# Side-chain swaps in a nanobody against UPF0102 protein DCC54_13245

The target was UPF0102 protein DCC54_13245 from Chloroflexota.

Target sequence: MRTQQRVGRWGEQAAAEYLEKKGCQILERNFRAERGEVDIIARQDNVLIFVEVKARSSNRYGYPEYSVSPQKRRRLLSAAEKYVLAHPEFSAWRVDVIAVEGETGEAKIVHFENTVEEGSGE

Starting nanobody, numbered sequentially along the chain: QVQLQESGGGLVQAGGSLRLSCTTSGFISSVLFYSWFRQAPGEEREFVGRILTSDDSTRYADSVKGRFTISRDNAKNTFYLQMNSLKTEDTAVYYCAANARSRSGLYWGQGTQVTVSS

Every structure and outcome here reflects a model's prediction of the interface, not a laboratory measurement.

## Trial 1: R103L/G105W

The swaps R103L/G105W, in the binder's CDR3 loop, decreased predicted affinity. R103 had formed a salt bridge with target E118, and G105 a backbone hydrogen bond with target strand residue W93. The variant could not be placed reliably, but leucine lacks the charge, and tryptophan may have crowded the strand.

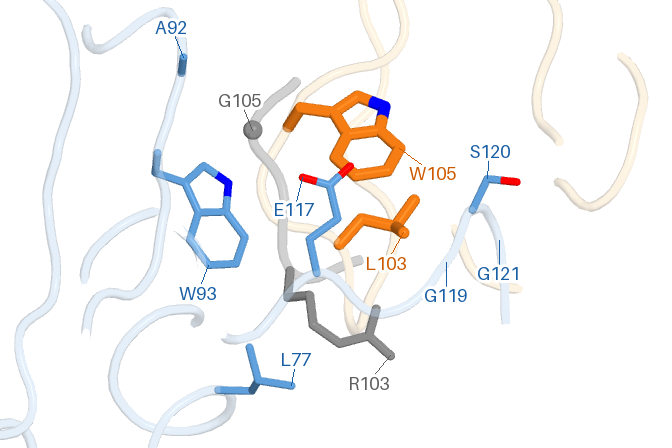
R103L/G105W near target W93 and E117, with old side chains gray, new ones orange and target residues blue. These views use one predicted model apiece and draw its polar contacts as dashes; a bond that most other predictions lack is treated as absent in the text.

## Trial 2: F33M/R50W

With F33M/R50W, the nanobody was predicted to bind worse than the start. F33 in CDR1 had covered target V84, L85 and P88, while R50 in CDR2 also met P88. The new binding geometry was uncertain, and neither swap could be blamed alone.

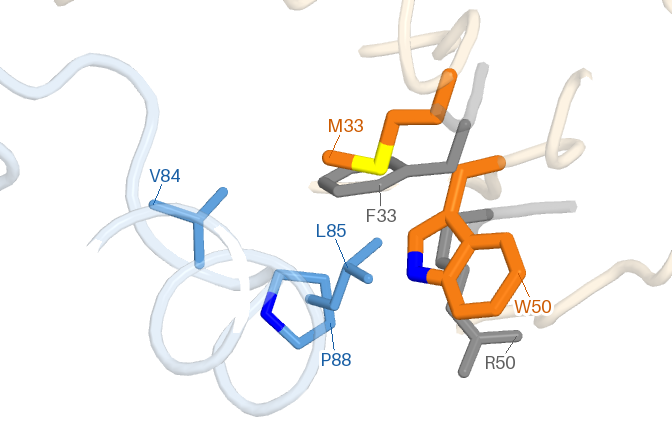
F33M/R50W beside target V84, L85 and P88.

## Trial 3: G105R/L106N

The calculation disfavored G105R/L106N, so the start remained the working design. Binder G105 had bonded to target W93, while L106 had grazed target residues F90 to W93. No dependable structure emerged; a long arginine may fit poorly where the two backbones approach.

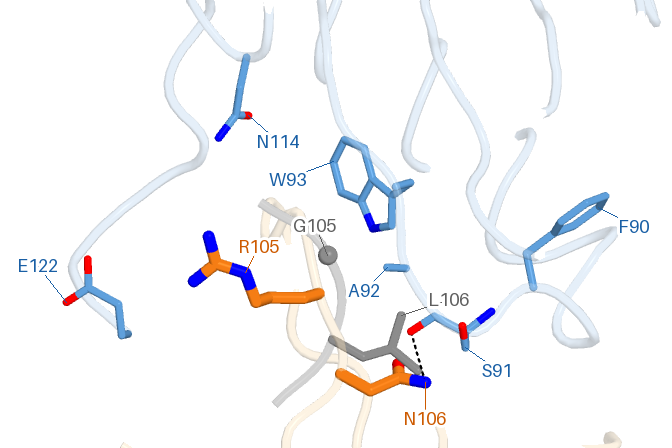
G105R/L106N along target F90, S91, A92 and W93.

## Trial 4: N99L/S102G

Predicted affinity increased with N99L/S102G, which became the working design. In CDR3, N99 had only brushed target V84 and W93, whereas leucine settled against V84, plausibly a better match for that nonpolar helix residue. S102 had lacked a steady partner, but the G102 backbone hydrogen-bonded to target E81.

The binder also shifted, losing its F27 contact with target E122, its F33 contact with V84 and its G105 bond to W93. Either swap, or both, could have supplied the gain.

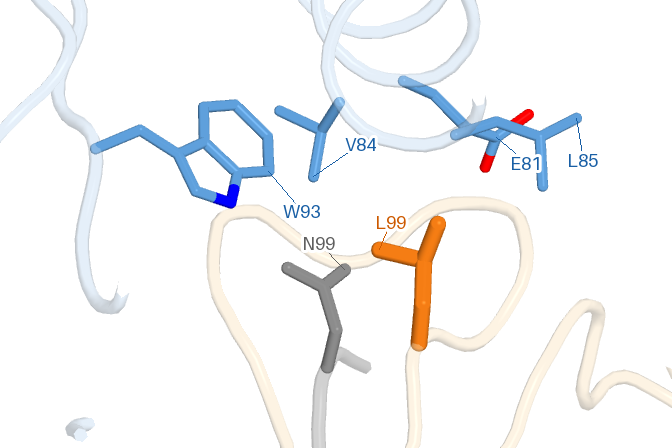
N99L among target E81, V84, L85 and W93.

## Trial 5: A100Y

A100Y left predicted affinity about the same and was not kept. Neither residue at this CDR3 position held a steady target contact, so the ring apparently had little to offer. Binder L99 lost its contact with target V84 without evident cost.

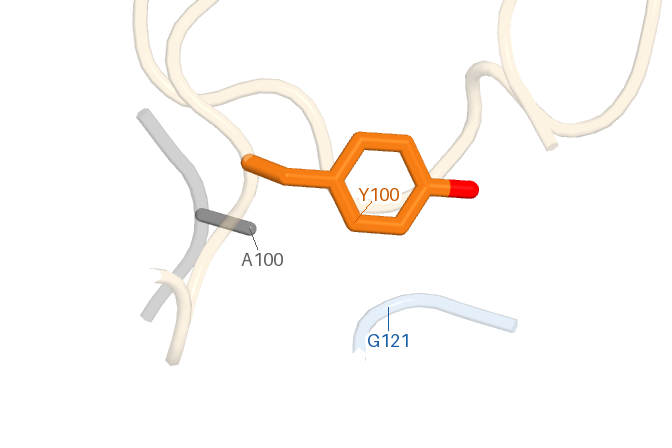
A100Y with target G121.

## Trial 6: R101N

R101N made the nanobody less likely to bind, by the model. This CDR3 arginine had formed a salt bridge with E81 on the target helix. The variant's placement was uncertain, but neutral asparagine cannot supply that charge pairing.

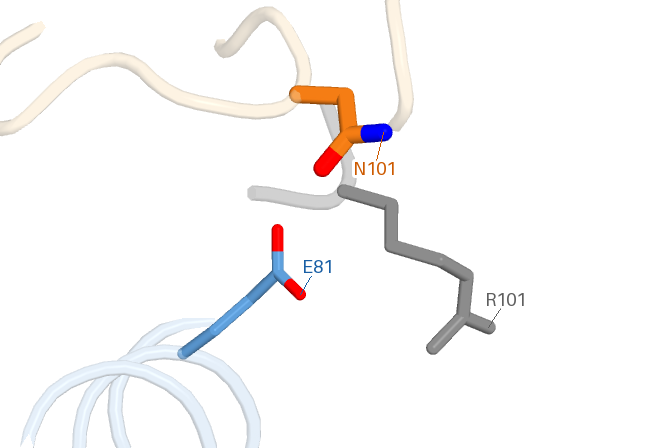
R101N near target E81.

## Trial 7: R101Y

R101Y was predicted to destabilize the complex, and no reliable arrangement was found. Tyrosine offers more surface than asparagine but likewise lacks a positive charge for target E81, suggesting that bulk could not replace the salt bridge.

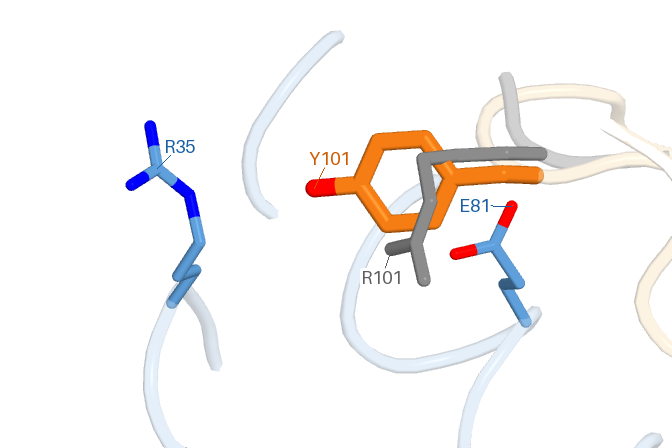
R101Y laid onto the earlier design's pose, near target R35 and E81.

## Trial 8: R59N/R101N

The pair R59N/R101N was predicted to bind far worse. Binder R101 had paired with target E81, while R59 in CDR2 had bonded to the target's A86 backbone and leaned on P88. The variant's geometry was unresolved. Because the drop exceeded that of R101N alone, the short, polar N59 probably added a penalty.

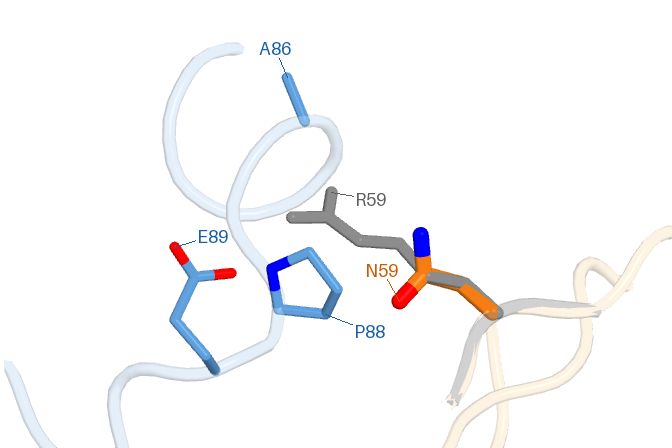
R59N laid onto the earlier design's pose, near target A86, P88 and E89.

## Trial 9: L32I/R59L

The calculation favored L32I/R59L, and both swaps joined the working design. In CDR1, L32 had rested against the target's charged E81, whereas I32 met L85, a more natural hydrophobic partner. L59 gave up arginine's bond to target A86 but still touched P88. Elsewhere, binder F33, R103 and G105 regained their respective contacts with target V84, E118 and W93.

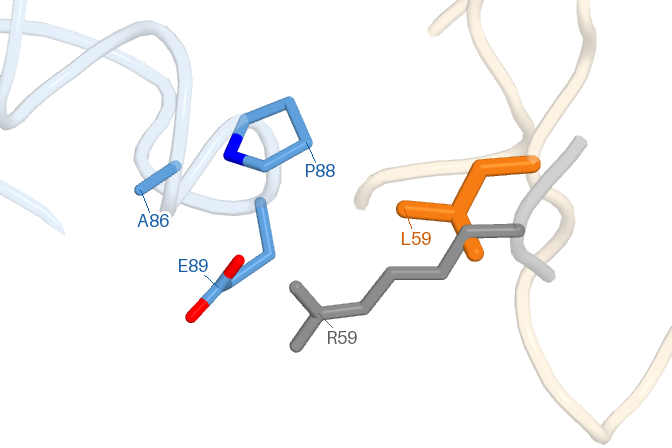
R59L beside target A86, P88 and E89.

## Trial 10: I32L/L106V

Predicted affinity decreased sharply with I32L/L106V. Binder I32 had touched target L85, and L106 had by now settled against S91 and W93. The variant could not be positioned with confidence. Altered branching at 32 and a shorter side chain at 106 may have loosened both patches.

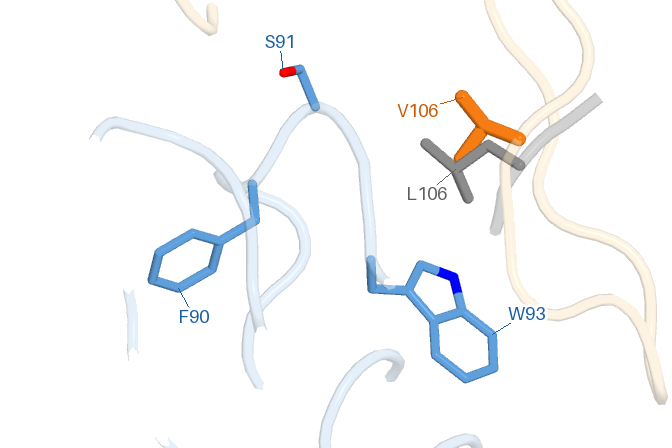
L106V near target F90, S91 and W93.

## Trial 11: L99P/R103S

L99P/R103S was strongly disfavored by the calculation. Binder L99 had lain against target V84 and W93, and R103 had paired with E118. Without a trustworthy structure the reasons remained tentative: proline may have distorted CDR3, and serine has neither arginine's reach nor its charge.

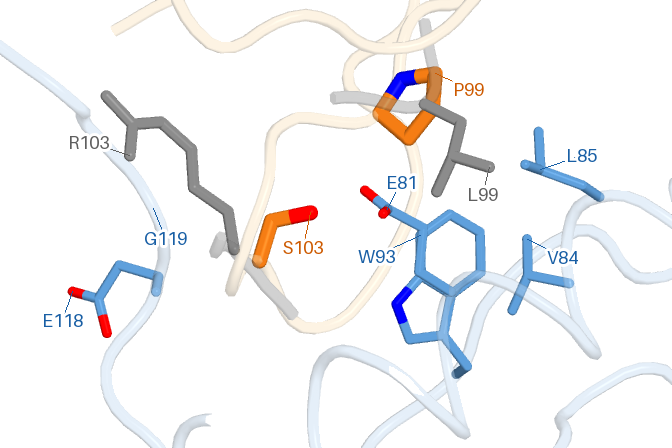
L99P/R103S with target V84, W93 and E118.

## Trial 12: G102K/R103T

The G102K/R103T variant was predicted to bind worse. K102 kept the backbone bond to target E81, while T103 traded the E118 salt bridge for a backbone bond to W93. The binder shifted, its S104 and L106 gaining backbone bonds to target W93 and S91 as G105 released W93 and F37 left F90. The new hydrogen bonds apparently did not repay the losses.

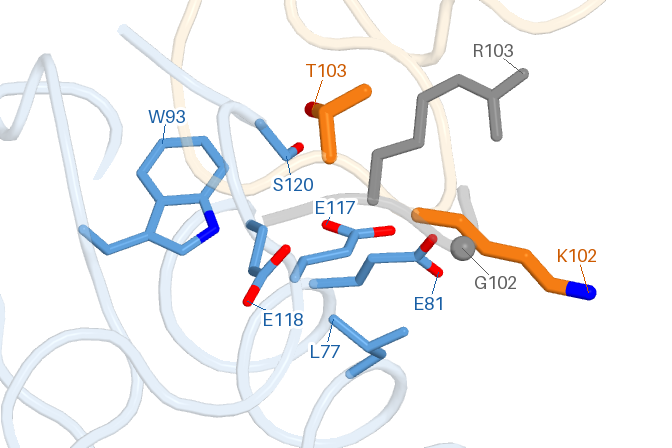
G102K/R103T near target E81, W93 and E118.

## Trial 13: L59R

The reversal L59R made little difference to predicted affinity, so leucine stayed. Arginine kept the contact with target P88, restored the A86 bond and added a salt bridge to E89, but binder R103 lost its bridge to E118. The near tie suggested that L32I had supplied most of the gain in trial 9.

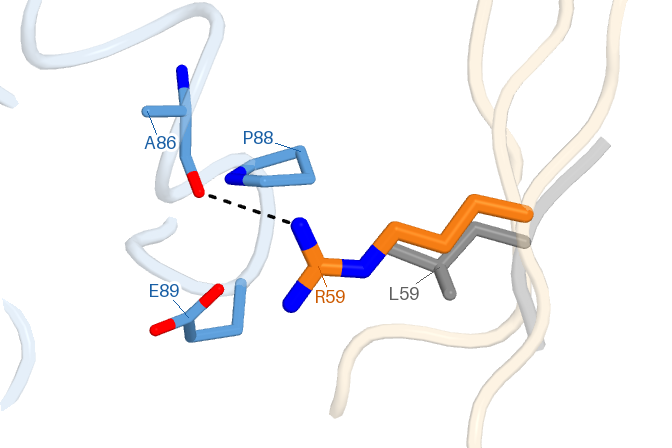
L59R beside target A86, P88 and E89.

## Trial 14: S104F/L106N

S104F/L106N was predicted to destabilize the complex greatly. Serine had touched target W93, while phenylalanine also reached L76, L77, A80, V95 and V116. However, N106 only skimmed target S91 and W93, where leucine had sat snugly, and binder G105 lost its bonds to W93. A wider hydrophobic patch seemingly could not offset a looser hold on the strand.

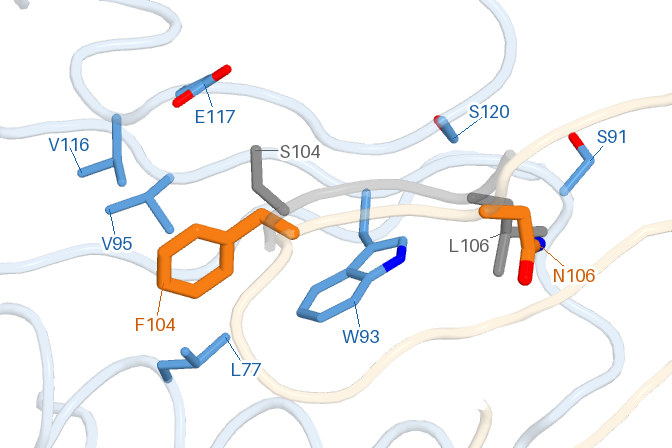
S104F/L106N among target L77, S91, W93, V95 and V116.

## Trial 15: F33M

F33M was predicted to bind better and entered the working design. Methionine kept the ring's contacts with target L85 and P88 but left V84. Binder L99 now also reached L85, and S104 hydrogen-bonded to target N114. A flexible nonpolar chain may have let its neighbors fit more closely. This cast suspicion on R50W in trial 2, although the surrounding sequence had changed.

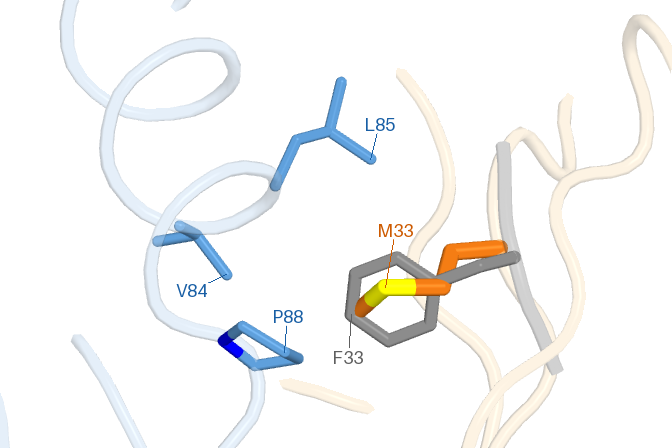
F33M beside target V84, L85 and P88.

## Trial 16: R101G/G105Y

By the model, R101G/G105Y was far less likely to bind. G101 lost the salt bridge to target E81 and only grazed W93 and E118, while Y105 found no steady partner in place of glycine's bonds to W93. The binder moved, and its framework residue F37 left target E89 and F90.

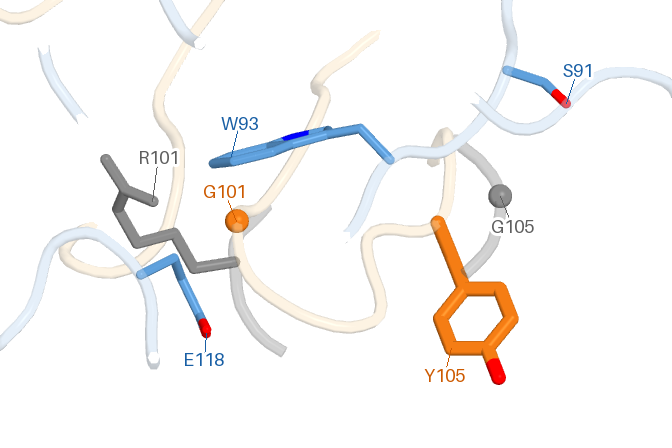
R101G/G105Y near target S91, W93 and E118, with the old binder laid onto the new pose.

## Trial 17: I32Y/G105Y

I32Y/G105Y caused a large decrease in predicted affinity. Binder I32 had met target L85, and G105 had bonded to W93. Tyrosine may have been too bulky at either site, but no reliable structure showed where the trouble lay.

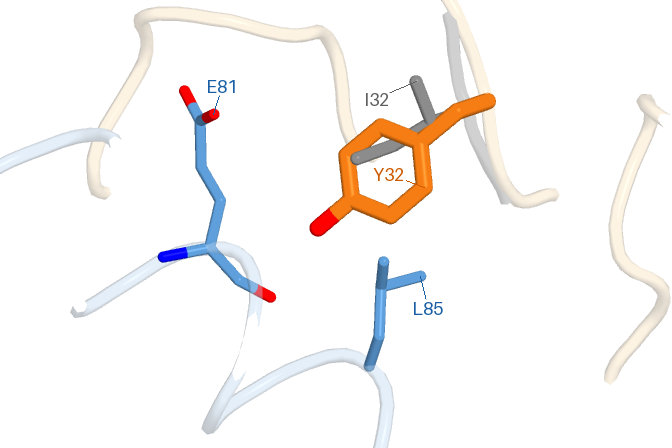
I32Y laid onto the earlier design's pose, near target E81 and L85.

## Trial 18: L99W/R101K

The calculation heavily disfavored L99W/R101K. W99 retained leucine's contacts with target V84, L85 and W93 and added E81. K101 kept the E81 salt bridge without arginine's close packing. Binder I32 gained a contact with E81, and S104 a backbone bond to W93.

In the framework, F37 left target F90, R45 lost its bond to N46, and E44 moved away from the like-charged D45. These mixed changes did not readily explain so large a drop.

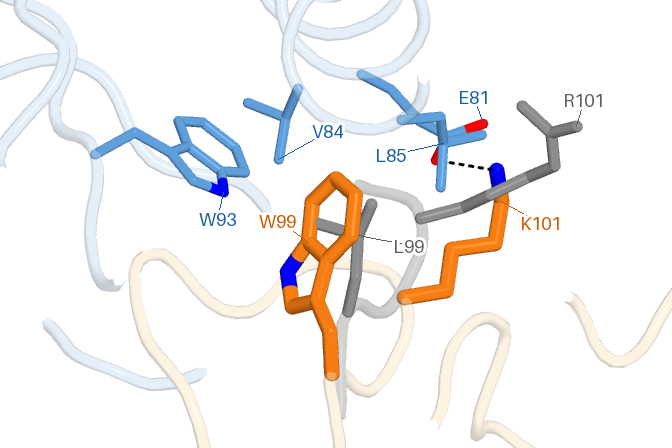
L99W/R101K among target E81, V84, L85 and W93.

## Trial 19: S104I

Predicted affinity was essentially unchanged by S104I, which was not carried forward. Isoleucine stayed against target W93 and exchanged serine's N114 hydrogen bond for contacts with L77, R94 and E117. Binder G105 lost its backbone pairing with W93, and L106 its contact there, so gains and losses may have cancelled.

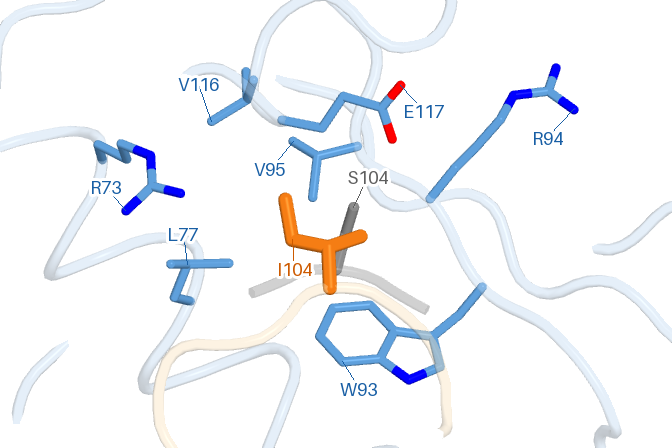
S104I near target L77, W93, R94 and E117.

## What the predictions favor

The best design carried L32I/F33M/R59L/N99L/S102G and was predicted to bind far better than the start.

Final sequence: QVQLQESGGGLVQAGGSLRLSCTTSGFISSVIMYSWFRQAPGEEREFVGRILTSDDSTLYADSVKGRFTISRDNAKNTFYLQMNSLKTEDTAVYYCAALARGRSGLYWGQGTQVTVSS

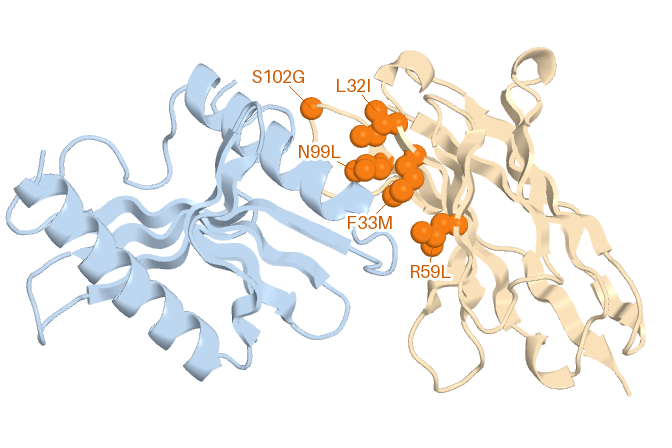
The final complex, with the target pale blue, the binder pale orange and side chains that differ from the start as orange spheres.

Around target V84, L85 and P88, the predictions favored medium-sized nonpolar side chains: the binder's I32, M33 and L99. Binder F37, F47, R50 and W108 covered the adjoining target stretch from P88 to S91. Position 59 accepted leucine or arginine.

For the target's acidic E81 and E118, they favored arginines at binder positions 101 and 103. The evidence was firmest at 101, where single swaps isolated the effect. G102 added a backbone bond to E81.

Along target W93, they favored glycine at 105 and leucine at 106, with serine or isoleucine at 104.

The changes to avoid were neutral residues at 101 and, on the weaker evidence of paired swaps, loss of R103, bulk at 105, shorter side chains at 106, and proline or tryptophan at 99. Extra contacts alone did not ensure higher predicted affinity.